User: The target is ribosomal RNA large subunit methyltransferase H, from bacteria.

Target sequence: MKNIRLIWVGKTQEPYLRSGIKEYMHKLSHYIKIDLDVIKPARYSSGNVKKWRKLETEKMIKTLDASELNIFLDQKGERNSSRDLAKYFENQISSGIYRVNFFIGGAYGIDKSILPLGIKYLSLSEMTFTHQMVRLFLLEQIYRAFTIIRGQPYHNF

Starting minibinder sequence: SFAEDAQRFAALLLNHARRLPASDEKGARQLRDAAEKIRDGYPDDPVINSLFRDAMRDLDALERARQ

Predicted complex (target, then binder):
Amino acid sequence: MKNIRLIWVGKTQEPYLRSGIKEYMHKLSHYIKIDLDVIKPARYSSGNVKKWRKLETEKMIKTLDASELNIFLDQKGERNSSRDLAKYFENQISSGIYRVNFFIGGAYGIDKSILPLGIKYLSLSEMTFTHQMVRLFLLEQIYRAFTIIRGQPYHNF
Amino acid sequence: SFAEDAQRFAALLLNHARRLPASDEKGARQLRDAAEKIRDGYPDDPVINSLFRDAMRDLDALERARQ
Repeated sequence: MKNIRLIWVGKTQEPYLRSGIKEYMHKLSHYIKIDLDVIKPARYSSGNVKKWRKLETEKMIKTLDASELNIFLDQKGERNSSRDLAKYFENQISSGIYRVNFFIGGAYGIDKSILPLGIKYLSLSEMTFTHQMVRLFLLEQIYRAFTIIRGQPYHNF
Repeated sequence: SFAEDAQRFAALLLNHARRLPASDEKGARQLRDAAEKIRDGYPDDPVINSLFRDAMRDLDALERARQ
């Protein structure tokens, strides 16, 4: 594994989240090449929440690569702690996977009915957070996973 | 463990809230509210409770210094 790509829907709007995300993107760049793709949100002109969700998910599908690992953040996904994620990354490094892709849906969520079979779904917490807050939590979890892999001190307490 | 991850998420949010400029009161409140949601999920966790106690003391001190 040589690269992480983040794909999410819509710009990060709040200054407090942008500053936190920037900090962790910088920290992660010392461990791995990290890229960000921002998908434009669906606009309300006609249709409903189901249509907007499907359109956003279709845009994410266009970025899928079956030769890479594709992980979607989902409340009902498999729960992985930082230690679980670190073990998972170590397995991918030894398997020769080039890139891991993390997908975060927009405010409408993800239309799972149109995703291909075999997609990995990840849950970071049993609690509900906004889709933009999940961006910060994901980056912190990935950063922690790398500190565990490298045997570096992991404490913010 | 998941409790350890919750502790780190709460610390992340509360530390960030303390570093925001005084002009971003909305951002500080939103970070505090998200951290409170974590505490409500782990009401008996002594690390999370200590993080909140320390953060509230610091935020109160910052607020007094700005008056």

All structures and effects discussed here come from computation, not from experiment. What does F9Y/D24F do to the binder?

Advisor: The predicted effect is negative. In the starting design, our first template, F9 on helix 1 rests against target F137 and Q141, while loop residue D24 grazes target P15 and Y16. The mutant cannot be placed reliably on the target, so neither substitution can be singled out.

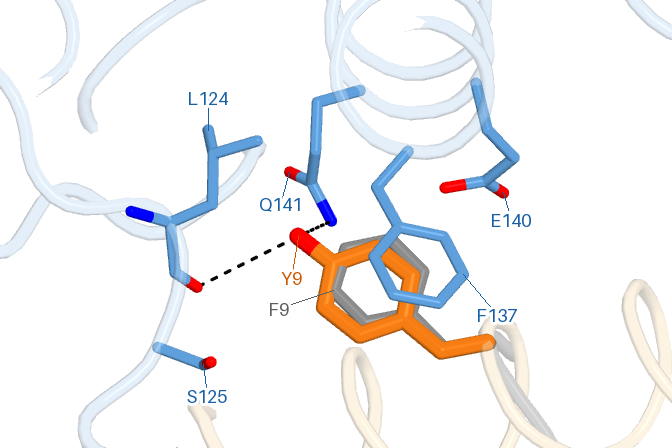
Binder F9Y near target F137, E140 and Q141, with the old side chain gray, the new one orange and target residues blue. In every panel, a dashed line is a polar contact in that particular model; the text counts only contacts that most of the models share.

User: What about F2W/D58A?

Advisor: This mutant is expected to be a much stronger binder and becomes the template. F2 on helix 1 lies against target R79, N80 and S81, whereas W2 keeps only R79. Position 58 on helix 3 has no lasting target contact in either form. The contacts do not explain the gain, which could come from either substitution.

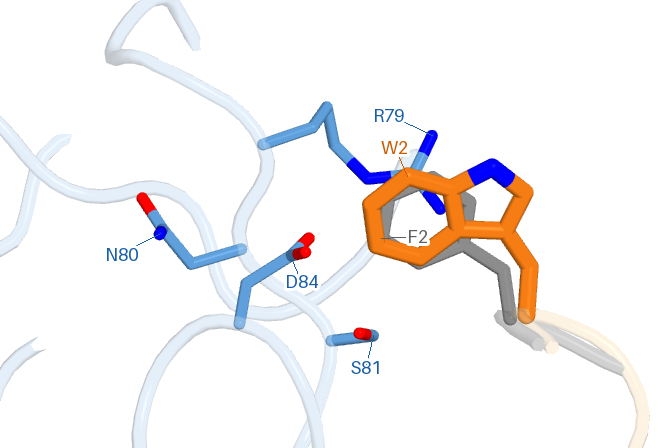
Binder F2W beside target R79, N80 and S81.

User: How does A6F fare?

Advisor: Its predicted effect is strongly negative. A6 on helix 1 makes no consistent contact with the target, and the mutant yields no trustworthy pose. There may be no room for a ring here.

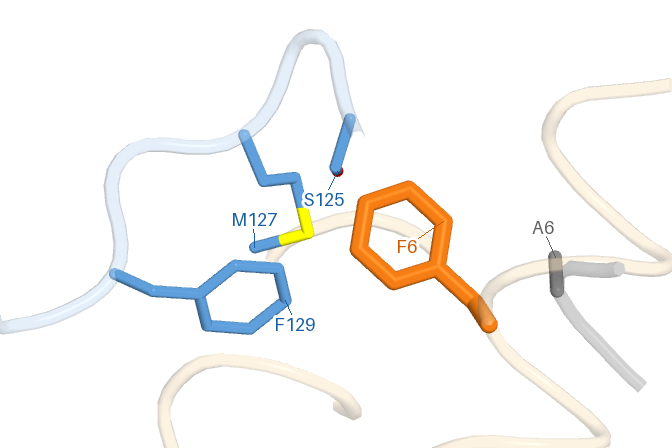
Binder A6F with target S125, M127 and F129.

User: And A34L?

Advisor: A much weaker binder is expected. A34 on helix 2 touches target F129, and leucine reaches M133 as well. Binder H16 gains a hydrogen bond to the backbone of target Y16, but binder L13 loses target F137 and binder K37 loses target F129. The extra bulk probably pushes neighbouring side chains off this hydrophobic patch.

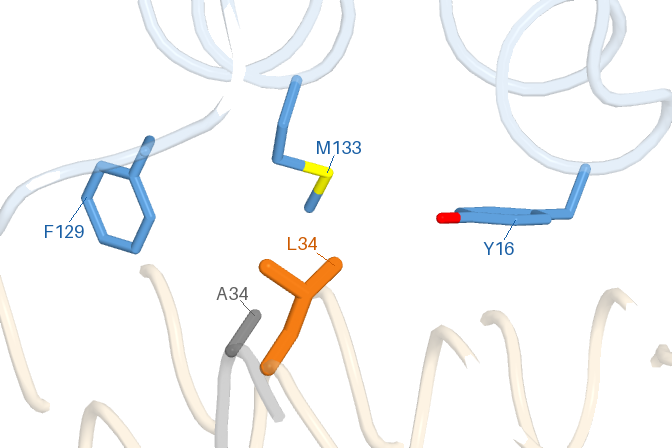
Binder A34L facing target F129 and M133.

User: What happens with R8L?

Advisor: The predicted effect is very negative. R8 on helix 1 lies against target E140 and R144, forming a salt bridge with E140. Leucine touches target R144 and Y154 but cannot pair with the glutamate. The salt bridge seems to be worth more than relief from the nearby positive charge of R144.

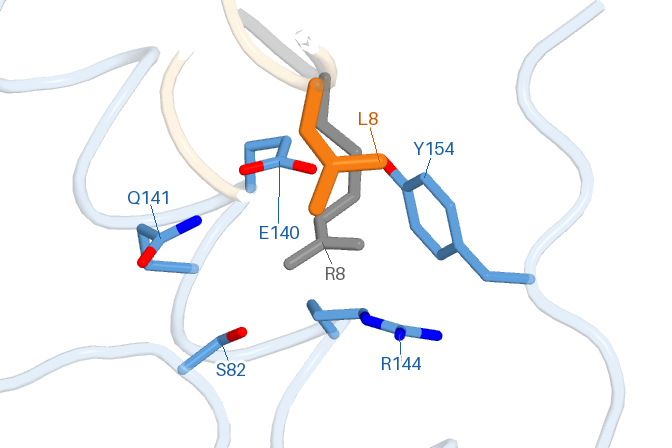
Binder R8L among target E140, R144 and Y154.

User: What does S1T/F9L give?

Advisor: It is expected to be a far weaker binder. The N-terminal S1 only brushes target R83, and threonine has no stable contact. L9 keeps target F137 but loses Q141, while binder A34 picks up target M133. Shorter reach at position 9 is a plausible cause, though the two substitutions are not separated.

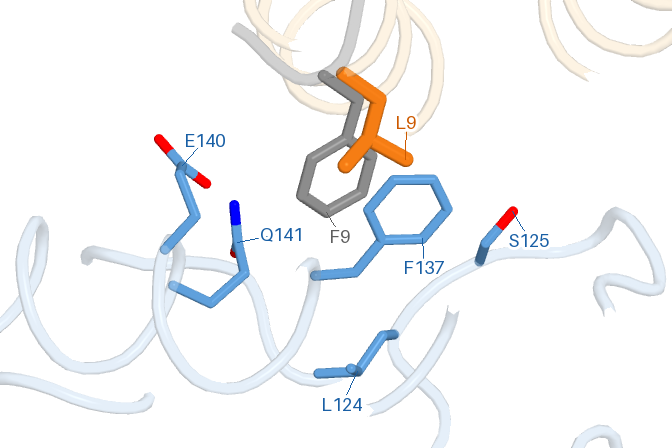
Binder F9L near target F137 and Q141.

User: How does W2Y compare with the template?

Advisor: The predicted effect is negative. W2 rests on target R79. Tyrosine keeps that contact, adds a hydrogen bond to the R79 backbone and touches target S81. These additions do not account for the result, but tryptophan is the preferred ring of the two.

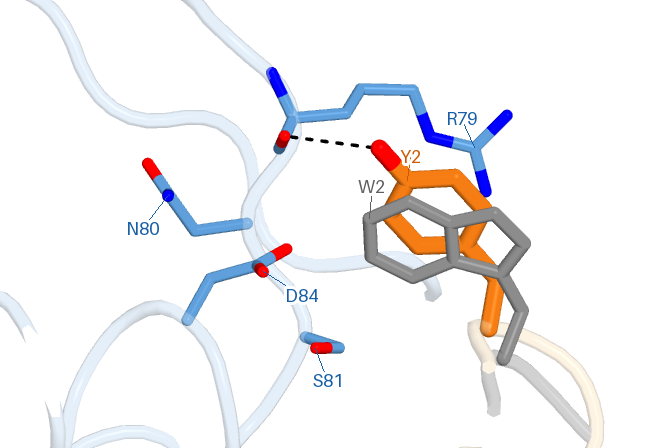
Binder W2Y beside target R79 and S81.

User: What about H16S/I38T?

Advisor: This pair is expected to make a much weaker binder. H16 on helix 1 sits against target Y16, which serine hardly reaches. I38 on helix 2 covers target M127 and F129, while threonine keeps only M127. Elsewhere, binder F9 trades target Q141 for F129 and binder A34 gains target M133, but binder Q30 and K37 lose their packing against target Y16 and F129, respectively. Shrinking either side chain could be responsible.

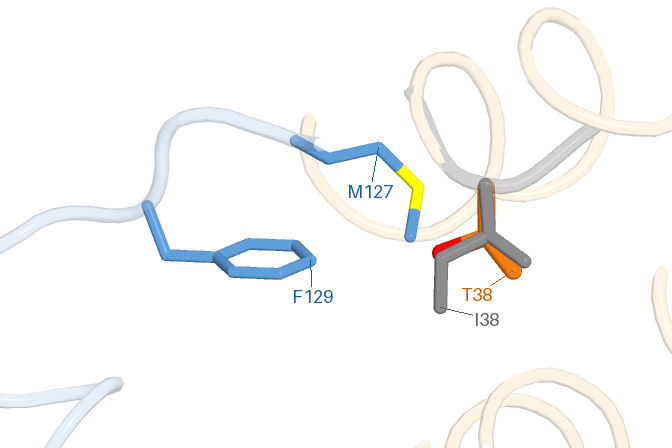
Binder I38T with target M127 and F129.

User: And W2D/K37M?

Advisor: The predicted effect is strongly negative. In the template, W2 leans on target R79, and K37 on helix 2 lies along target F129 and hydrogen bonds to the backbone of target T128. Aspartate lacks the ring and methionine cannot donate that bond, but the mutant's placement is too uncertain to show what matters.

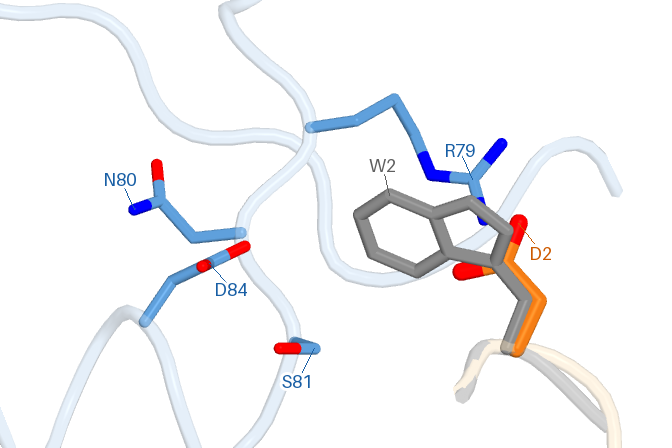
Binder W2D near target R79, N80 and S81, with the mutant laid onto the template's pose.

User: What does H16L do?

Advisor: The predicted effect is positive, and H16L joins the template. Leucine keeps the histidine's contact with target Y16 and adds target F157, which binder L12 and R19 now touch too. A nonpolar side chain appears to suit the space between these two aromatic residues.

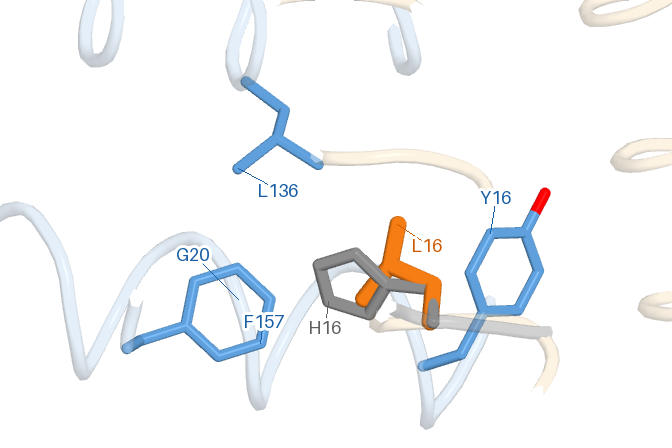
Binder H16L with target Y16, L136 and F157.

User: How does G27W/Q30R fare?

Advisor: A far weaker binder is expected. Both positions are on helix 2, where G27 just grazes target Y16, and Q30 touches target E14 and Y16 and hydrogen bonds to the latter. The mutant has no dependable pose. Crowding around target Y16 is possible, from either substitution or both.

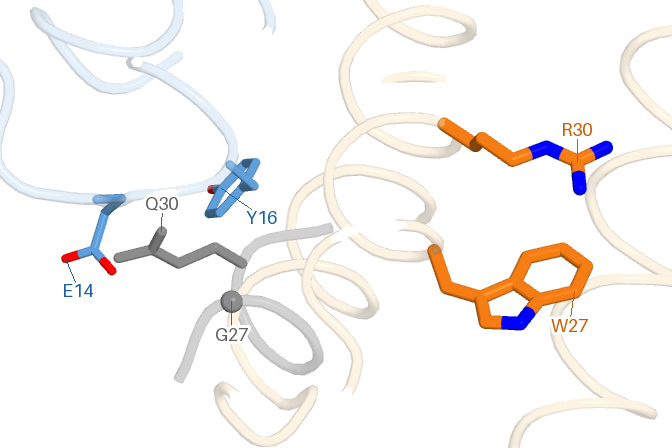
Binder G27W/Q30R near target E14 and Y16, with the mutant laid onto the template's pose.

User: And G27E/A34W?

Advisor: Here too the predicted effect is very negative. The template has G27 at the edge of target Y16 and A34 against target F129, and no reliable complex emerges for the mutant. A lack of space at position 34 would agree with A34L, although G27E may also contribute.

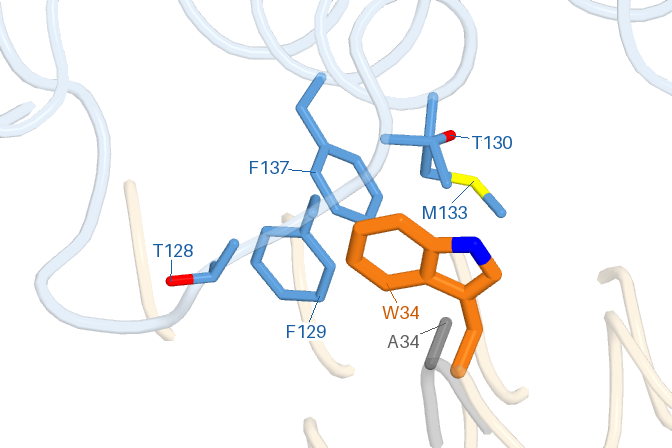
Binder A34W near target F129 and M133, with the mutant laid onto the template's pose.

User: What happens with L20F?

Advisor: It is expected to be a much weaker binder. This loop residue touches target Y16 in both forms, but with phenylalanine, binder L16 loses target Y16 and binder N15 loses target F157. Binder D5 also exchanges packing against target Q141 for a hydrogen bond. The larger ring may keep its own contact at its neighbours' expense.

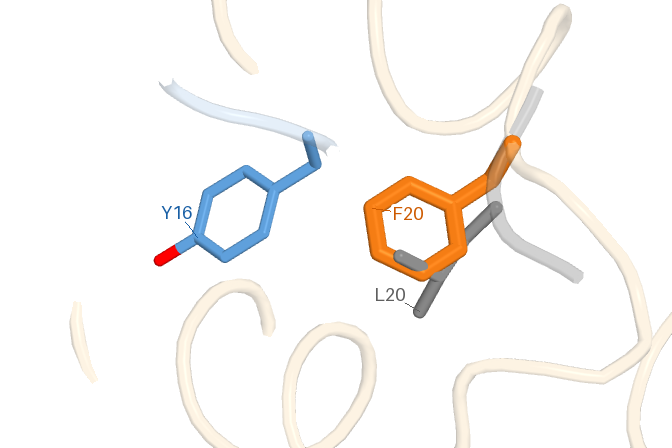
Binder L20F beside target Y16.

User: What does I38T do by itself?

Advisor: The predicted effect is negative. Threonine again holds target M127 and gives up F129. Binder D5 gains packing against target S82, but binder R8 loses its hydrogen bond to S82 along with its packing and salt bridge with target E140. Isoleucine's larger nonpolar surface may help seat the whole binder, including helix 1.

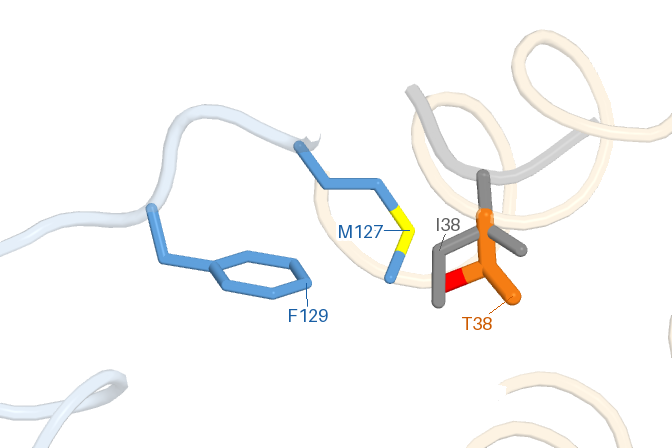
Binder I38T facing target M127 and F129.

User: What about F9R?

Advisor: This mutant is expected to be a stronger binder and becomes the template. F9 lies against target F137, E140 and Q141. Arginine keeps F137, touches target L124, and hydrogen bonds to both Q141 and the L124 backbone. Binder Y42 gains target M127, while binder D5 loses its packing against Q141. Arginine's long stem probably replaces some of the ring's packing, while its tip satisfies polar groups that phenylalanine cannot.

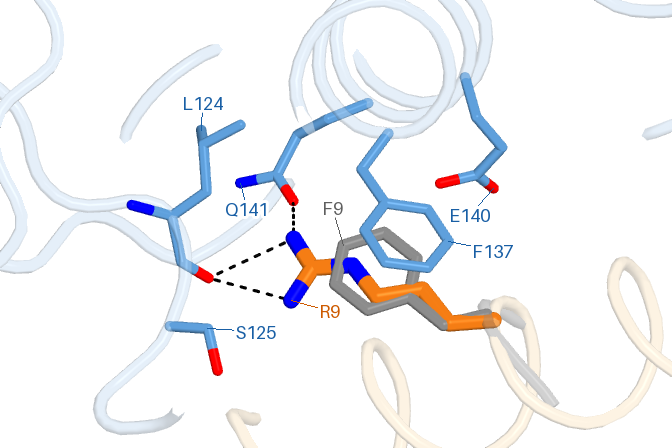
Binder F9R among target L124, F137 and Q141.

User: How does L31F fare?

Advisor: Its predicted effect is strongly negative. Position 31 on helix 2 contacts target Y16 either way, but binder L16 loses Y16 and binder L13 loses target M133. As with L20F, a ring seems to disturb the group of leucines around this tyrosine.

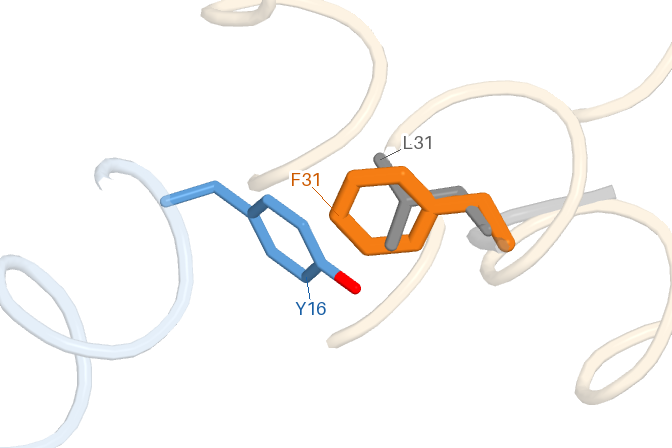
Binder L31F beside target Y16.

User: And R9T?

Advisor: A much weaker binder is expected. Threonine retains target F137 but loses the contact with target L124 and both of arginine's hydrogen bonds. Binder R8 also loses its salt bridge to target E140, and binder L13 loses target M133. New contacts from binder L16, A34 and Y42 to target L136, M133 and E126, respectively, do not compensate. Threonine is probably too short for this site.

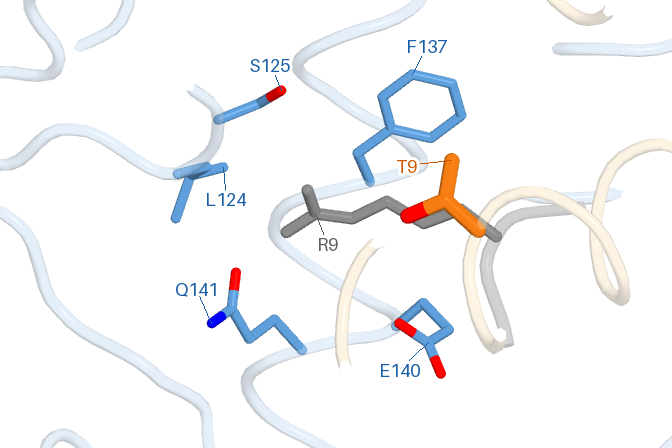
Binder R9T with target L124, F137 and Q141.

User: What does Q30E give?

Advisor: The predicted effect is about neutral, so the template keeps Q30. Glutamate preserves the packing against target E14 and Y16 and the hydrogen bond to Y16. It also puts a negative charge near E14, at no evident net cost, which suggests that shape and hydrogen bonding matter more here.

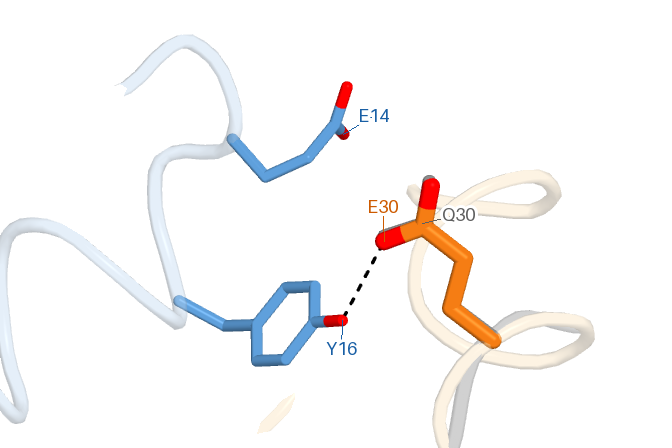
Binder Q30E near target E14 and Y16.

User: What about L31A/K37L?

Advisor: This mutant is expected to be a far weaker binder. A31 still touches target Y16 and L37 still touches target F129, but the lysine's hydrogen bond to the backbone of target T128 is gone. Binder Q30 also loses its hydrogen bond to Y16, and binder W2 shifts from target N80 to S125. The lost hydrogen bonds may explain the drop, though neither substitution is tested alone.

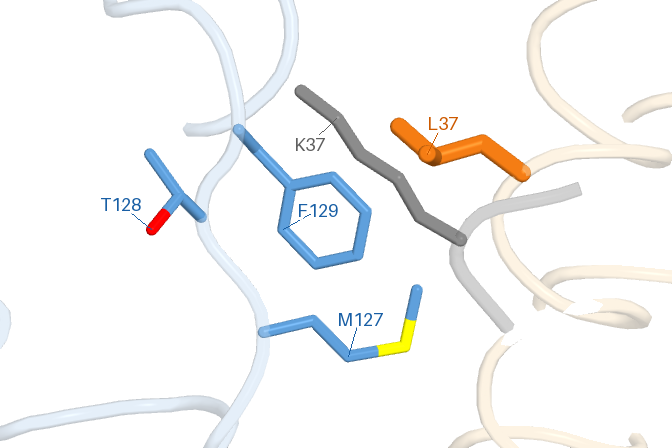
Binder K37L beside target T128 and F129.

User: Which design comes out best overall?

Advisor: It is F2W/F9R/H16L/D58A, which is expected to be a much stronger binder than the starting design and has a confidently predicted interface.

Its sequence is: SWAEDAQRRAALLLNLARRLPASDEKGARQLRDAAEKIRDGYPDDPVINSLFRDAMRALDALERARQ

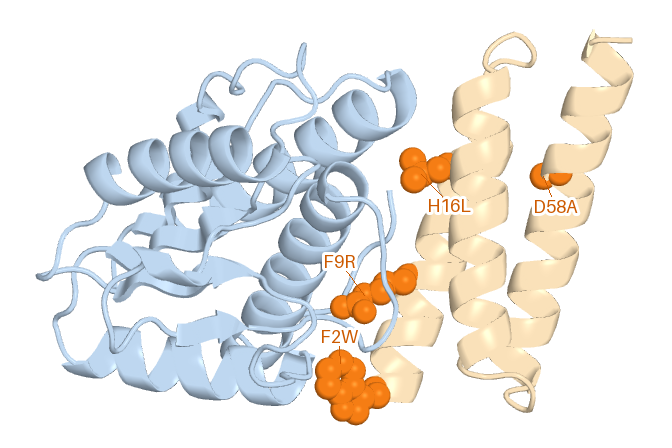
The whole final complex, with the target pale blue, the binder pale orange and the side chains that differ from the start as orange spheres.

User: What does this target want from a binder?

Advisor: On helix 1, the predictions favor long side chains that both pack and make polar bonds: R8 for target E140, and R9 for target Q141 and the L124 backbone. They prefer tryptophan to tyrosine at position 2, by target R79, although its gain over phenylalanine is not separated from D58A. Binder D5 bonds to target S82, and binder L12 and L13 cover the surface around target F137, but these positions are not varied.

Around target Y16, the predictions favor leucines at binder positions 16, 20 and 31, with glutamine or glutamate at 30 for a hydrogen bond. Along target M127 to F129, they favor a small residue at binder position 34, isoleucine at 38 and, less certainly, lysine at 37.

They argue against added bulk at positions 6 and 34, phenylalanine at 20 and 31, shorter side chains at 8 and 9, and threonine at 38. A larger side chain can keep or extend its own contacts while its neighbours lose theirs, so the predictions favor substitutions that leave the surrounding packing intact.